Biochemist: The target is a glutaredoxin-like protein from sordariomyceta, possibly just one domain of it: MRASLRLLQQACRITLFTRDNCGLCTRAKSALSAVWDSRPFDYREVDIVKPEAQRWRDLYDFDVPVVHISKAEAPEEEPSLASAAVKLMHRFTPEDVKAKMDVVEAAPPKT

The starting design is a 77-residue minibinder: SYYERLKRGVDTLSLDELIRLLRRFREEVRGRFPEAAREIRRFIAYMRRMRAKGATRKAREILRRFLAYVRAIMAAQ

Predicted complex (target, then binder):
């Protein structure tokens, strides 16, 4: 099956929780860029400083960067479900990200 | 070190004592680790708010994670 750029086979979605003035967040973006070069994913960012992100800020204000790794078709990220999310925090390498993507891709679909 | 004293005392020291150690930790690191010092100052403000609310258990839970977070910032230098 041949997919367009908009329909590229993306097994995973990665949501980065981030903020300004964050050296670790900059490093996280570089790690994600390195992963994307060989294993594209659906990328989302949440700026936890924005007013609409208050619930995420309450969870992650002293933990950014945080990534949630999920199947691309998983339900929208919900703060009340964050404890169950497959995630990495603070510092992680491209290899750490790929290992979590492997776990997510191997997991059966949730019902 | 103030990091180790905080880590050992998370569950046993009062919030007042933990805040005092955080202030000293900030003073210790701010010359070399300005981002860590900024984050510690932000966290002291959070701890004071939690003390005012009587939310001691939540404050201790977050402090444990904060110590790992600030160490990650320092190691990234």
């Amino acid at each position: 099956m041949r997919a367009s750029l908009r329909l590229l086979q993306q097994a995973c979605r990665i949501t980065l929780f981030t903020r300004d003035n964050c050296g670790l967040c900059t490093r996280a973006k570089s790690a994600l860029s390195a992963v994307w070069d060989s294993r594209p994913f659906d990328y989302r960012e949440v700026d936890i400083v924005k007013p609409e992100a208050q619930r995420w800020r309450d969870l992650y204000d002293f933990d950014v960067p945080v990534v949630h790794i999920s199947k691309a078709e998983a339900p929208e990220e919900e703060p009340s479900l964050a404890s169950a999310a497959v995630k990495l925090m603070h510092r992680f390498t491209p290899e750490d990200v790929k290992a979590k993507m492997d776990v997510v891709e191997a997991a059966p679909p949730k019902t | 070190s103030y990091y180790e004293r905080l880590k050992r005392g998370v569950d046993t020291l009062s919030l007042d004592e933990l805040i005092r150690l955080l202030r000293r930790f900030r003073e210790e690191v701010r010359g070399r680790f300005p981002e860590a010092a900024r984050e510690i100052r932000r966290f002291i403000a959070y701890m004071r708010r939690m003390r005012a609310k009587g939310a001691t258990r939540k404050a201790r839970e977050i402090l444990r994670r904060f110590l790992a977070y600030v160490r990650a910032i320092m190691a990234a230098q």

Where do they meet?

Structural biologist: All structures and binding effects here are computed predictions, with nothing measured experimentally. Binder helices 3 and 4 gather around a target loop carrying D61, F62 and D63. Binder R42, F43, Y46, F66 and Y69 pack against target F62, while binder R42 and R65 form salt bridges with target D61 and D63, respectively. Helix 3 also reaches the target backbone at N21 and G23, and helix 4 meets target L24, R27, H90 and R91.

Biochemist: Each round mutates the parent, meaning the best binder so far. Is binding worse or better with R42->W, in helix 3?

Structural biologist: Far worse, by prediction. The arginine pairs with target D61, hydrogen-bonds to its backbone and rests on target F62, despite the nearby positive charge of target R19. With tryptophan, the binder cannot be placed reliably. Losing the charge pair is a plausible cause.

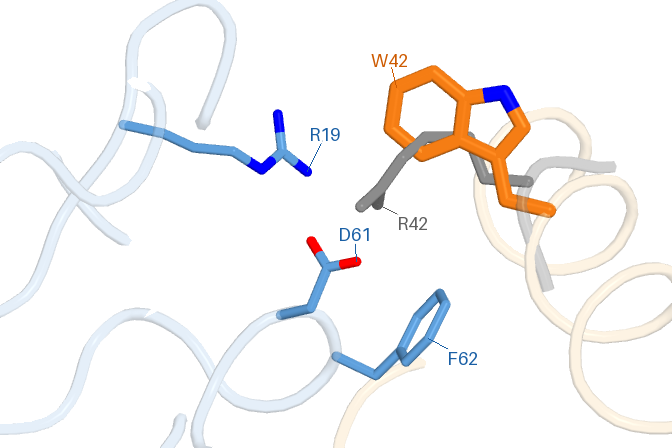
Binder R42->W beside target R19, D61 and F62, with the old side chain gray, the new one orange and target residues blue. Each close-up shows one of several predicted models, with close polar atoms joined by dashes; the description keeps to bonds found in a majority of the models.

Biochemist: Does its neighbour's mutation, F43->L, make the binder stick better?

Structural biologist: No, predicted binding is worse. Leucine still touches target F62, as phenylalanine does, but binder R65 stops packing against target D63. The branched side chain may fit differently enough to disturb the surrounding interface.

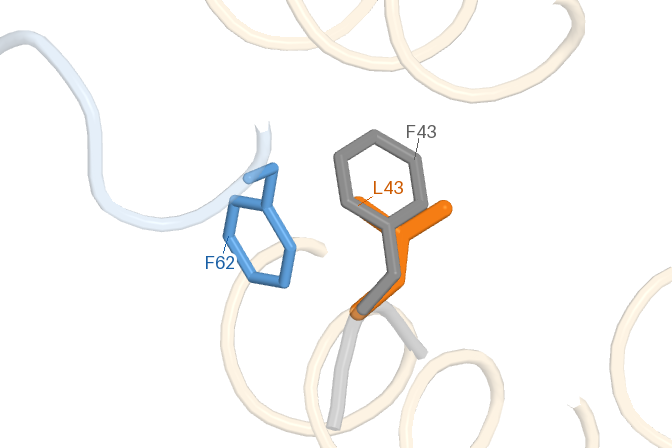
Binder F43->L with target F62.

Biochemist: How does R65->K, in helix 4, affect the bound state?

Structural biologist: The modelled bound state is destabilised. Lysine keeps the salt bridge to target D63 but loses the packing against it. Charge alone seems insufficient, and arginine's broad, flat guanidinium group probably supplies useful surface.

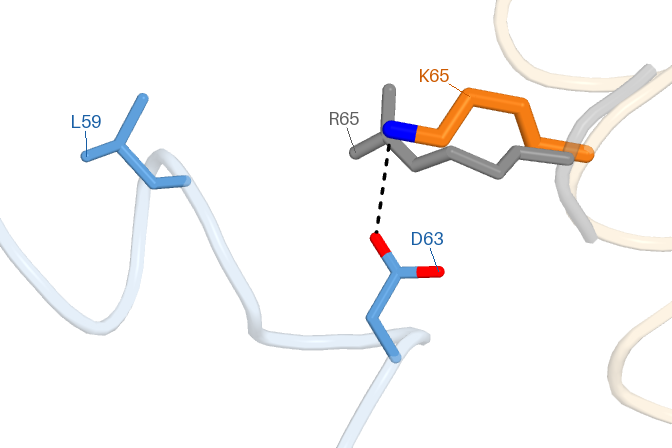
Binder R65->K with target L59 and D63.

Biochemist: Does R42->Q compromise recognition of the target?

Structural biologist: Yes, severely in the prediction, which yields no trustworthy bound arrangement. Glutamine can make hydrogen bonds, but being neutral it cannot replace the salt bridge to target D61. That suggests tryptophan's bulk is not the whole problem at this position.

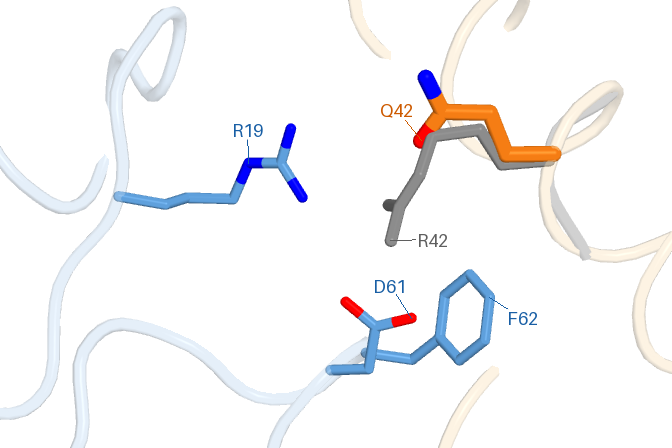
Binder R42->Q laid onto the parent's pose, with target R19, D61 and F62.

Biochemist: Is R38->M, in helix 3, likely to hurt the interaction?

Structural biologist: Yes, it is expected to hurt badly. The arginine hydrogen-bonds to the backbone of target N21, whereas methionine makes no lasting contact. Its side chain has no hydrogen-bond donor, so this edge of the interface presumably loses an anchor.

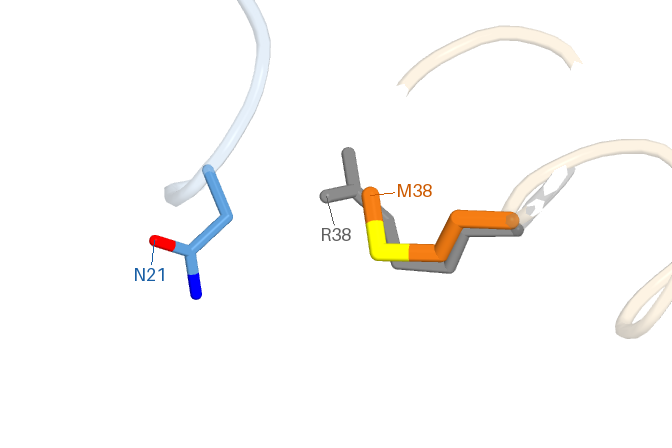
Binder R38->M with target N21.

Biochemist: Is binding worse or better with R65->N?

Structural biologist: Worse, as computed. Asparagine makes a hydrogen bond to target D63 in place of arginine's salt bridge and packing. A short, neutral amide appears to be a poorer partner for that carboxylate.

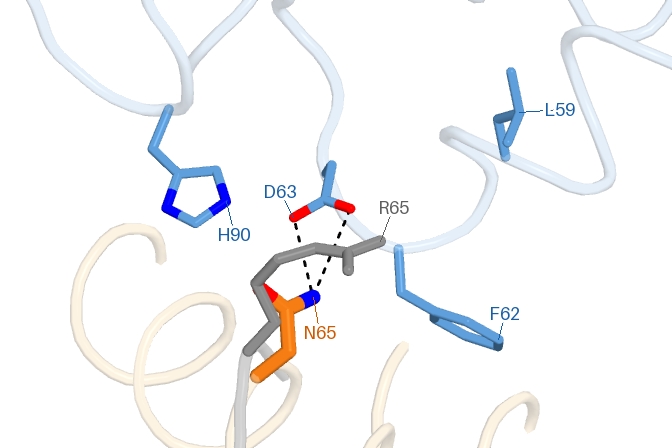
Binder R65->N with target L59, F62, D63 and H90.

Biochemist: Does A72->G, in helix 4, give a tighter hold?

Structural biologist: No, the predicted hold is weaker. Alanine's methyl group sits against target R91, while glycine only grazes target L24 and R91. Glycine also tends to loosen helices, so both lost packing and added flexibility could contribute.

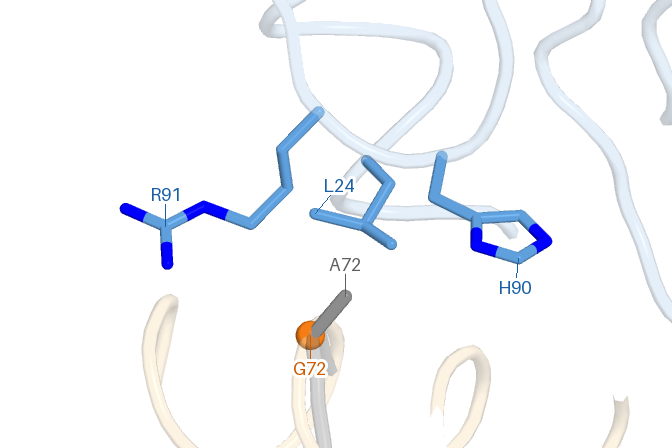
Binder A72->G with target L24, H90 and R91.

Biochemist: What does I73->V, one residue along, do to the bound state?

Structural biologist: It is predicted to destabilise it. Isoleucine packs against target L24, which the shorter valine hardly reaches. Binder A76 picks up contact with that leucine, but binder R65 loses its packing on target D63. Isoleucine's extra carbon seems to help seat the helix.

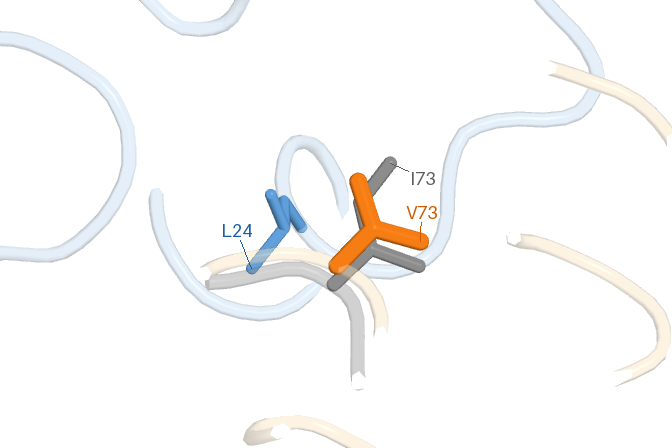
Binder I73->V with target L24.

Biochemist: Does F66->L, also in helix 4, compromise recognition?

Structural biologist: Yes, modelled recognition suffers. Leucine retains contact with target F62, and binder Y69 even gains contact with target L24, so the contacts alone do not explain it. Perhaps an aromatic ring fits target F62 more closely.

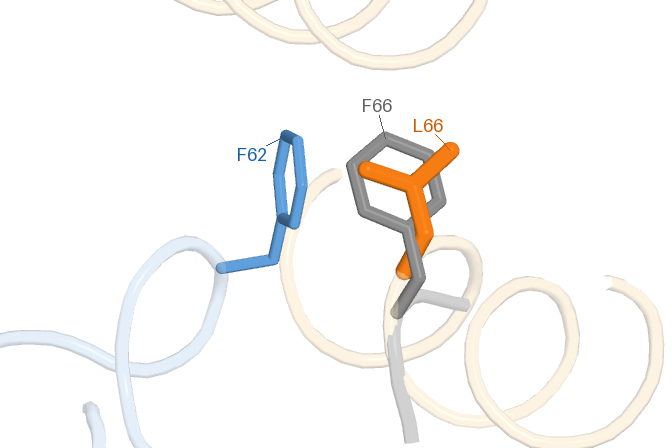
Binder F66->L with target F62.

Biochemist: Is F66->Q likely to hurt the interaction?

Structural biologist: Yes, the predicted loss is large, and no dependable pose emerges. A polar amide replaces the ring lying against target F62. I infer that this spot needs a nonpolar surface, which leucine partly provides and glutamine does not.

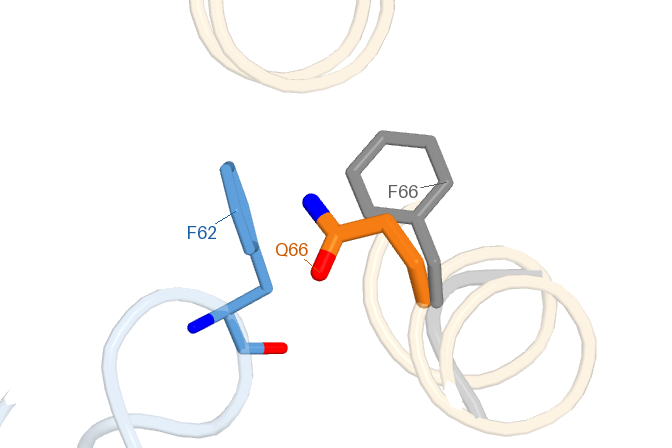
Binder F66->Q laid onto the parent's pose, with target F62.

Biochemist: Is binding worse or better with R65->S?

Structural biologist: Predicted binding is worse. Serine hydrogen-bonds to target D63 but gives up the salt bridge and packing. Lysine, asparagine and serine all reach that aspartate, yet only arginine combines charge with packing, which may be its advantage.

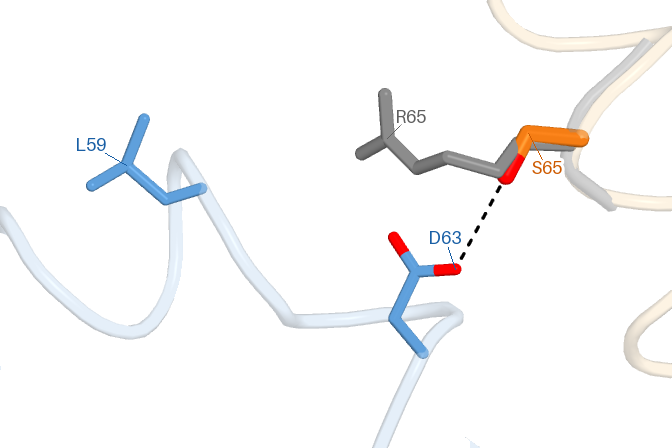
Binder R65->S with target L59 and D63.

Biochemist: Does A75->E, near the end of helix 4, make the binder stick better?

Structural biologist: Yes, predicted binding improves. Alanine only brushes target R91, whereas glutamate lies against it and forms a salt bridge. The longer, negative side chain apparently takes advantage of a positive charge at the rim of the site. This variant replaces the starting design as the parent.

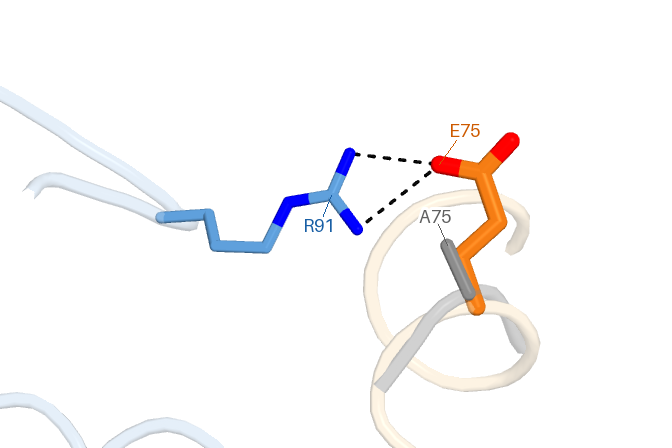
Binder A75->E with target R91.

Biochemist: How would you characterise the impact of I62->V, earlier in that helix?

Structural biologist: The computed bound state is essentially unaltered. Neither side chain contacts the target consistently, so trimming a carbon here probably matters little to the interface. The parent keeps isoleucine.

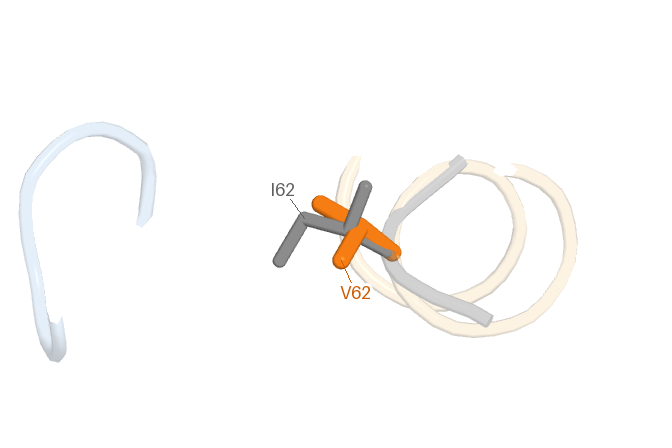
Binder I62->V, with no target residue close enough to be drawn.

Biochemist: Does Y69->R, in helix 4, compromise recognition?

Structural biologist: No, predicted recognition improves greatly. Tyrosine packs against target F62, D63 and H90. Arginine gives up the F62 contact, keeps the others and adds a hydrogen bond to the backbone of target V64. Binder A72 also gains contact with target L24. A long, positive hydrogen-bond donor plausibly suits this acidic loop. The new parent carries both E75 and R69.

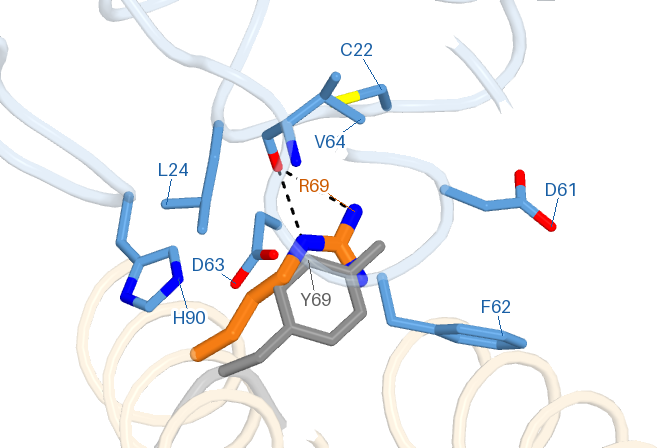
Binder Y69->R with target C22, L24, D61, F62, D63, V64 and H90.

Biochemist: Is A76->L, at the tip of helix 4, likely to hurt the interaction?

Structural biologist: No, it is expected to stay about the same. Alanine touches target R27 and hydrogen-bonds to it through its own backbone. Leucine loses that bond but spreads over target G23, L24 and R27, while binder R69 gains contact with target F62. The gains and loss may cancel, and the parent keeps alanine.

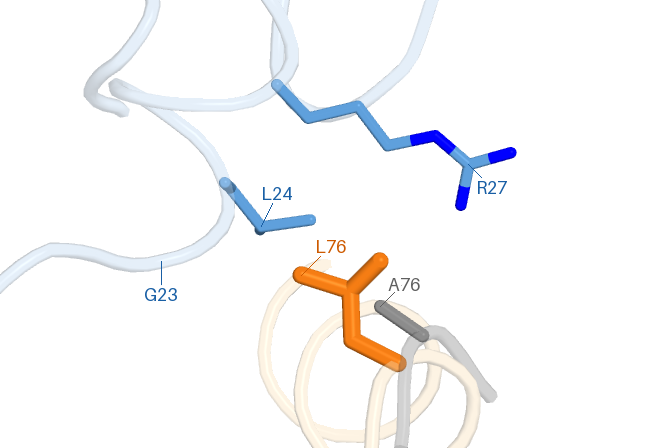
Binder A76->L with target G23, L24 and R27.

Biochemist: Back in helix 3, is binding worse or better with F43->M?

Structural biologist: Neither; the prediction is roughly unchanged. Methionine packs against target F62, as phenylalanine does, so a ring seems dispensable here. Its flexible chain may adapt where branched leucine cannot, although those mutations have different parents. Phenylalanine stays.

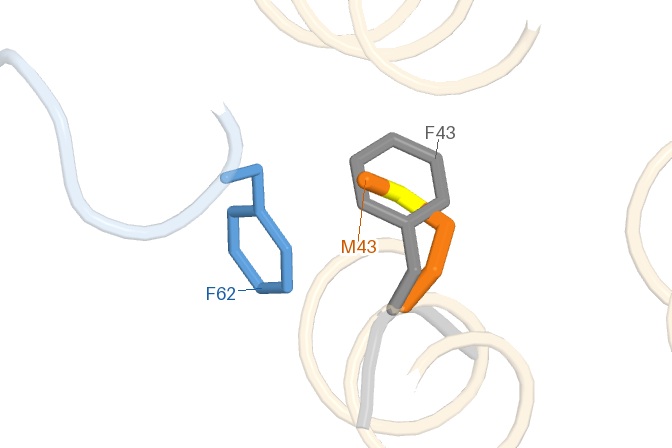
Binder F43->M with target F62.

Biochemist: Does E4->M, in helix 1, make the binder stick better?

Structural biologist: No, predicted binding stays about where it is. Neither glutamate nor methionine makes a persistent target contact, so the lost charge probably goes unnoticed at the interface. The mutation is not carried forward.

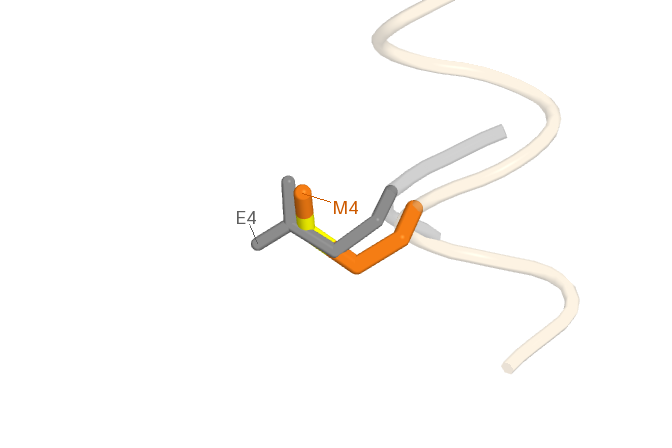
Binder E4->M, with no target residue near enough to show.

Biochemist: What is the impact of R69->Q on the bound state?

Structural biologist: The modelled complex is destabilised. Glutamine keeps the packing on target D63 and H90 and the hydrogen bond to the target V64 backbone, and it adds contact with target F62. Those contacts do not account for the decline. Arginine's charge near the acidic loop may matter, even without a modelled salt bridge. The parent keeps R69.

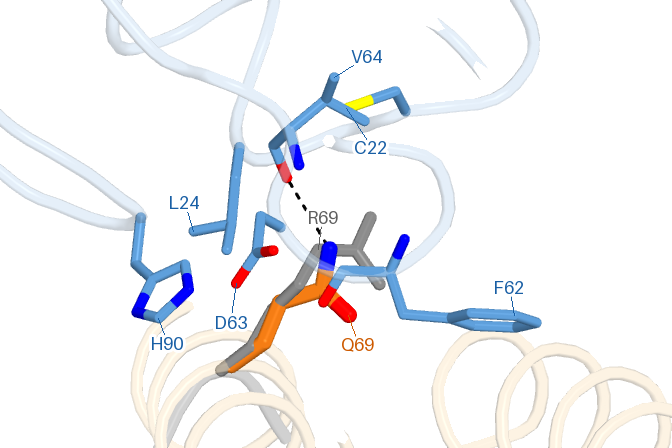
Binder R69->Q with target C22, L24, F62, D63, V64 and H90.

Biochemist: Does R42->V compromise recognition?

Structural biologist: Yes, predicted recognition is poorer. Valine still touches target F62 but loses the salt bridge and backbone hydrogen bond to target D61. Binder R38 also now lies near the like-charged target R19. As with tryptophan and glutamine, the missing partnership with target D61 is a likely cause.

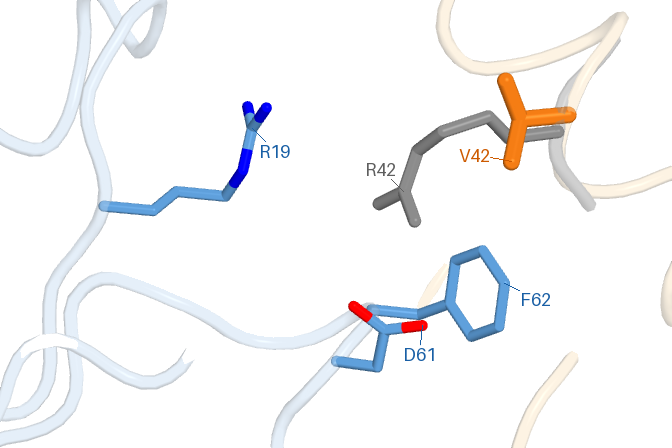
Binder R42->V with target R19, D61 and F62.

Biochemist: Which design comes out best overall?

Structural biologist: The one carrying A75->E and Y69->R. Its interface is modelled with confidence, and it is predicted to bind far better than the starting design. Its sequence is: SYYERLKRGVDTLSLDELIRLLRRFREEVRGRFPEAAREIRRFIAYMRRMRAKGATRKAREILRRFLARVRAIMEAQ

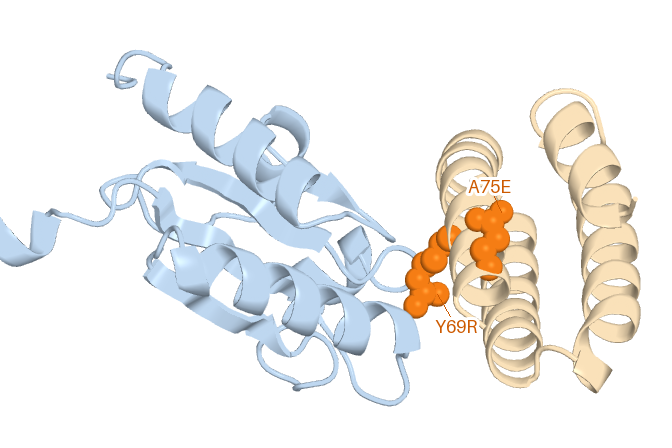
The whole final complex, with the target pale blue, the binder pale orange and the mutated binder side chains R69 and E75 as orange spheres.

Biochemist: What does this target want from a binder?

Structural biologist: The predictions favor nonpolar packing around target F62, bordered by arginines that engage the acidic loop. In the binder, position 66 does best with phenylalanine, while position 43 accepts phenylalanine or methionine. Binder R42 pairs with target D61, binder R65 with target D63, and binder R69 and R38 reach the target backbone at V64 and N21, respectively. Further along helix 4, binder A72 and I73 cover target L24, and binder E75 pairs with target R91. Binder E35 and Y46 also make contacts, but no mutation tests them.

The predictions argue against replacing those arginines, even with lysine at 65, and against leucine at 43 or 66, a polar amide at 66, or smaller side chains at 72 and 73. Extra bulk at binder position 76 and the mutations away from the interface bring no clear predicted gain.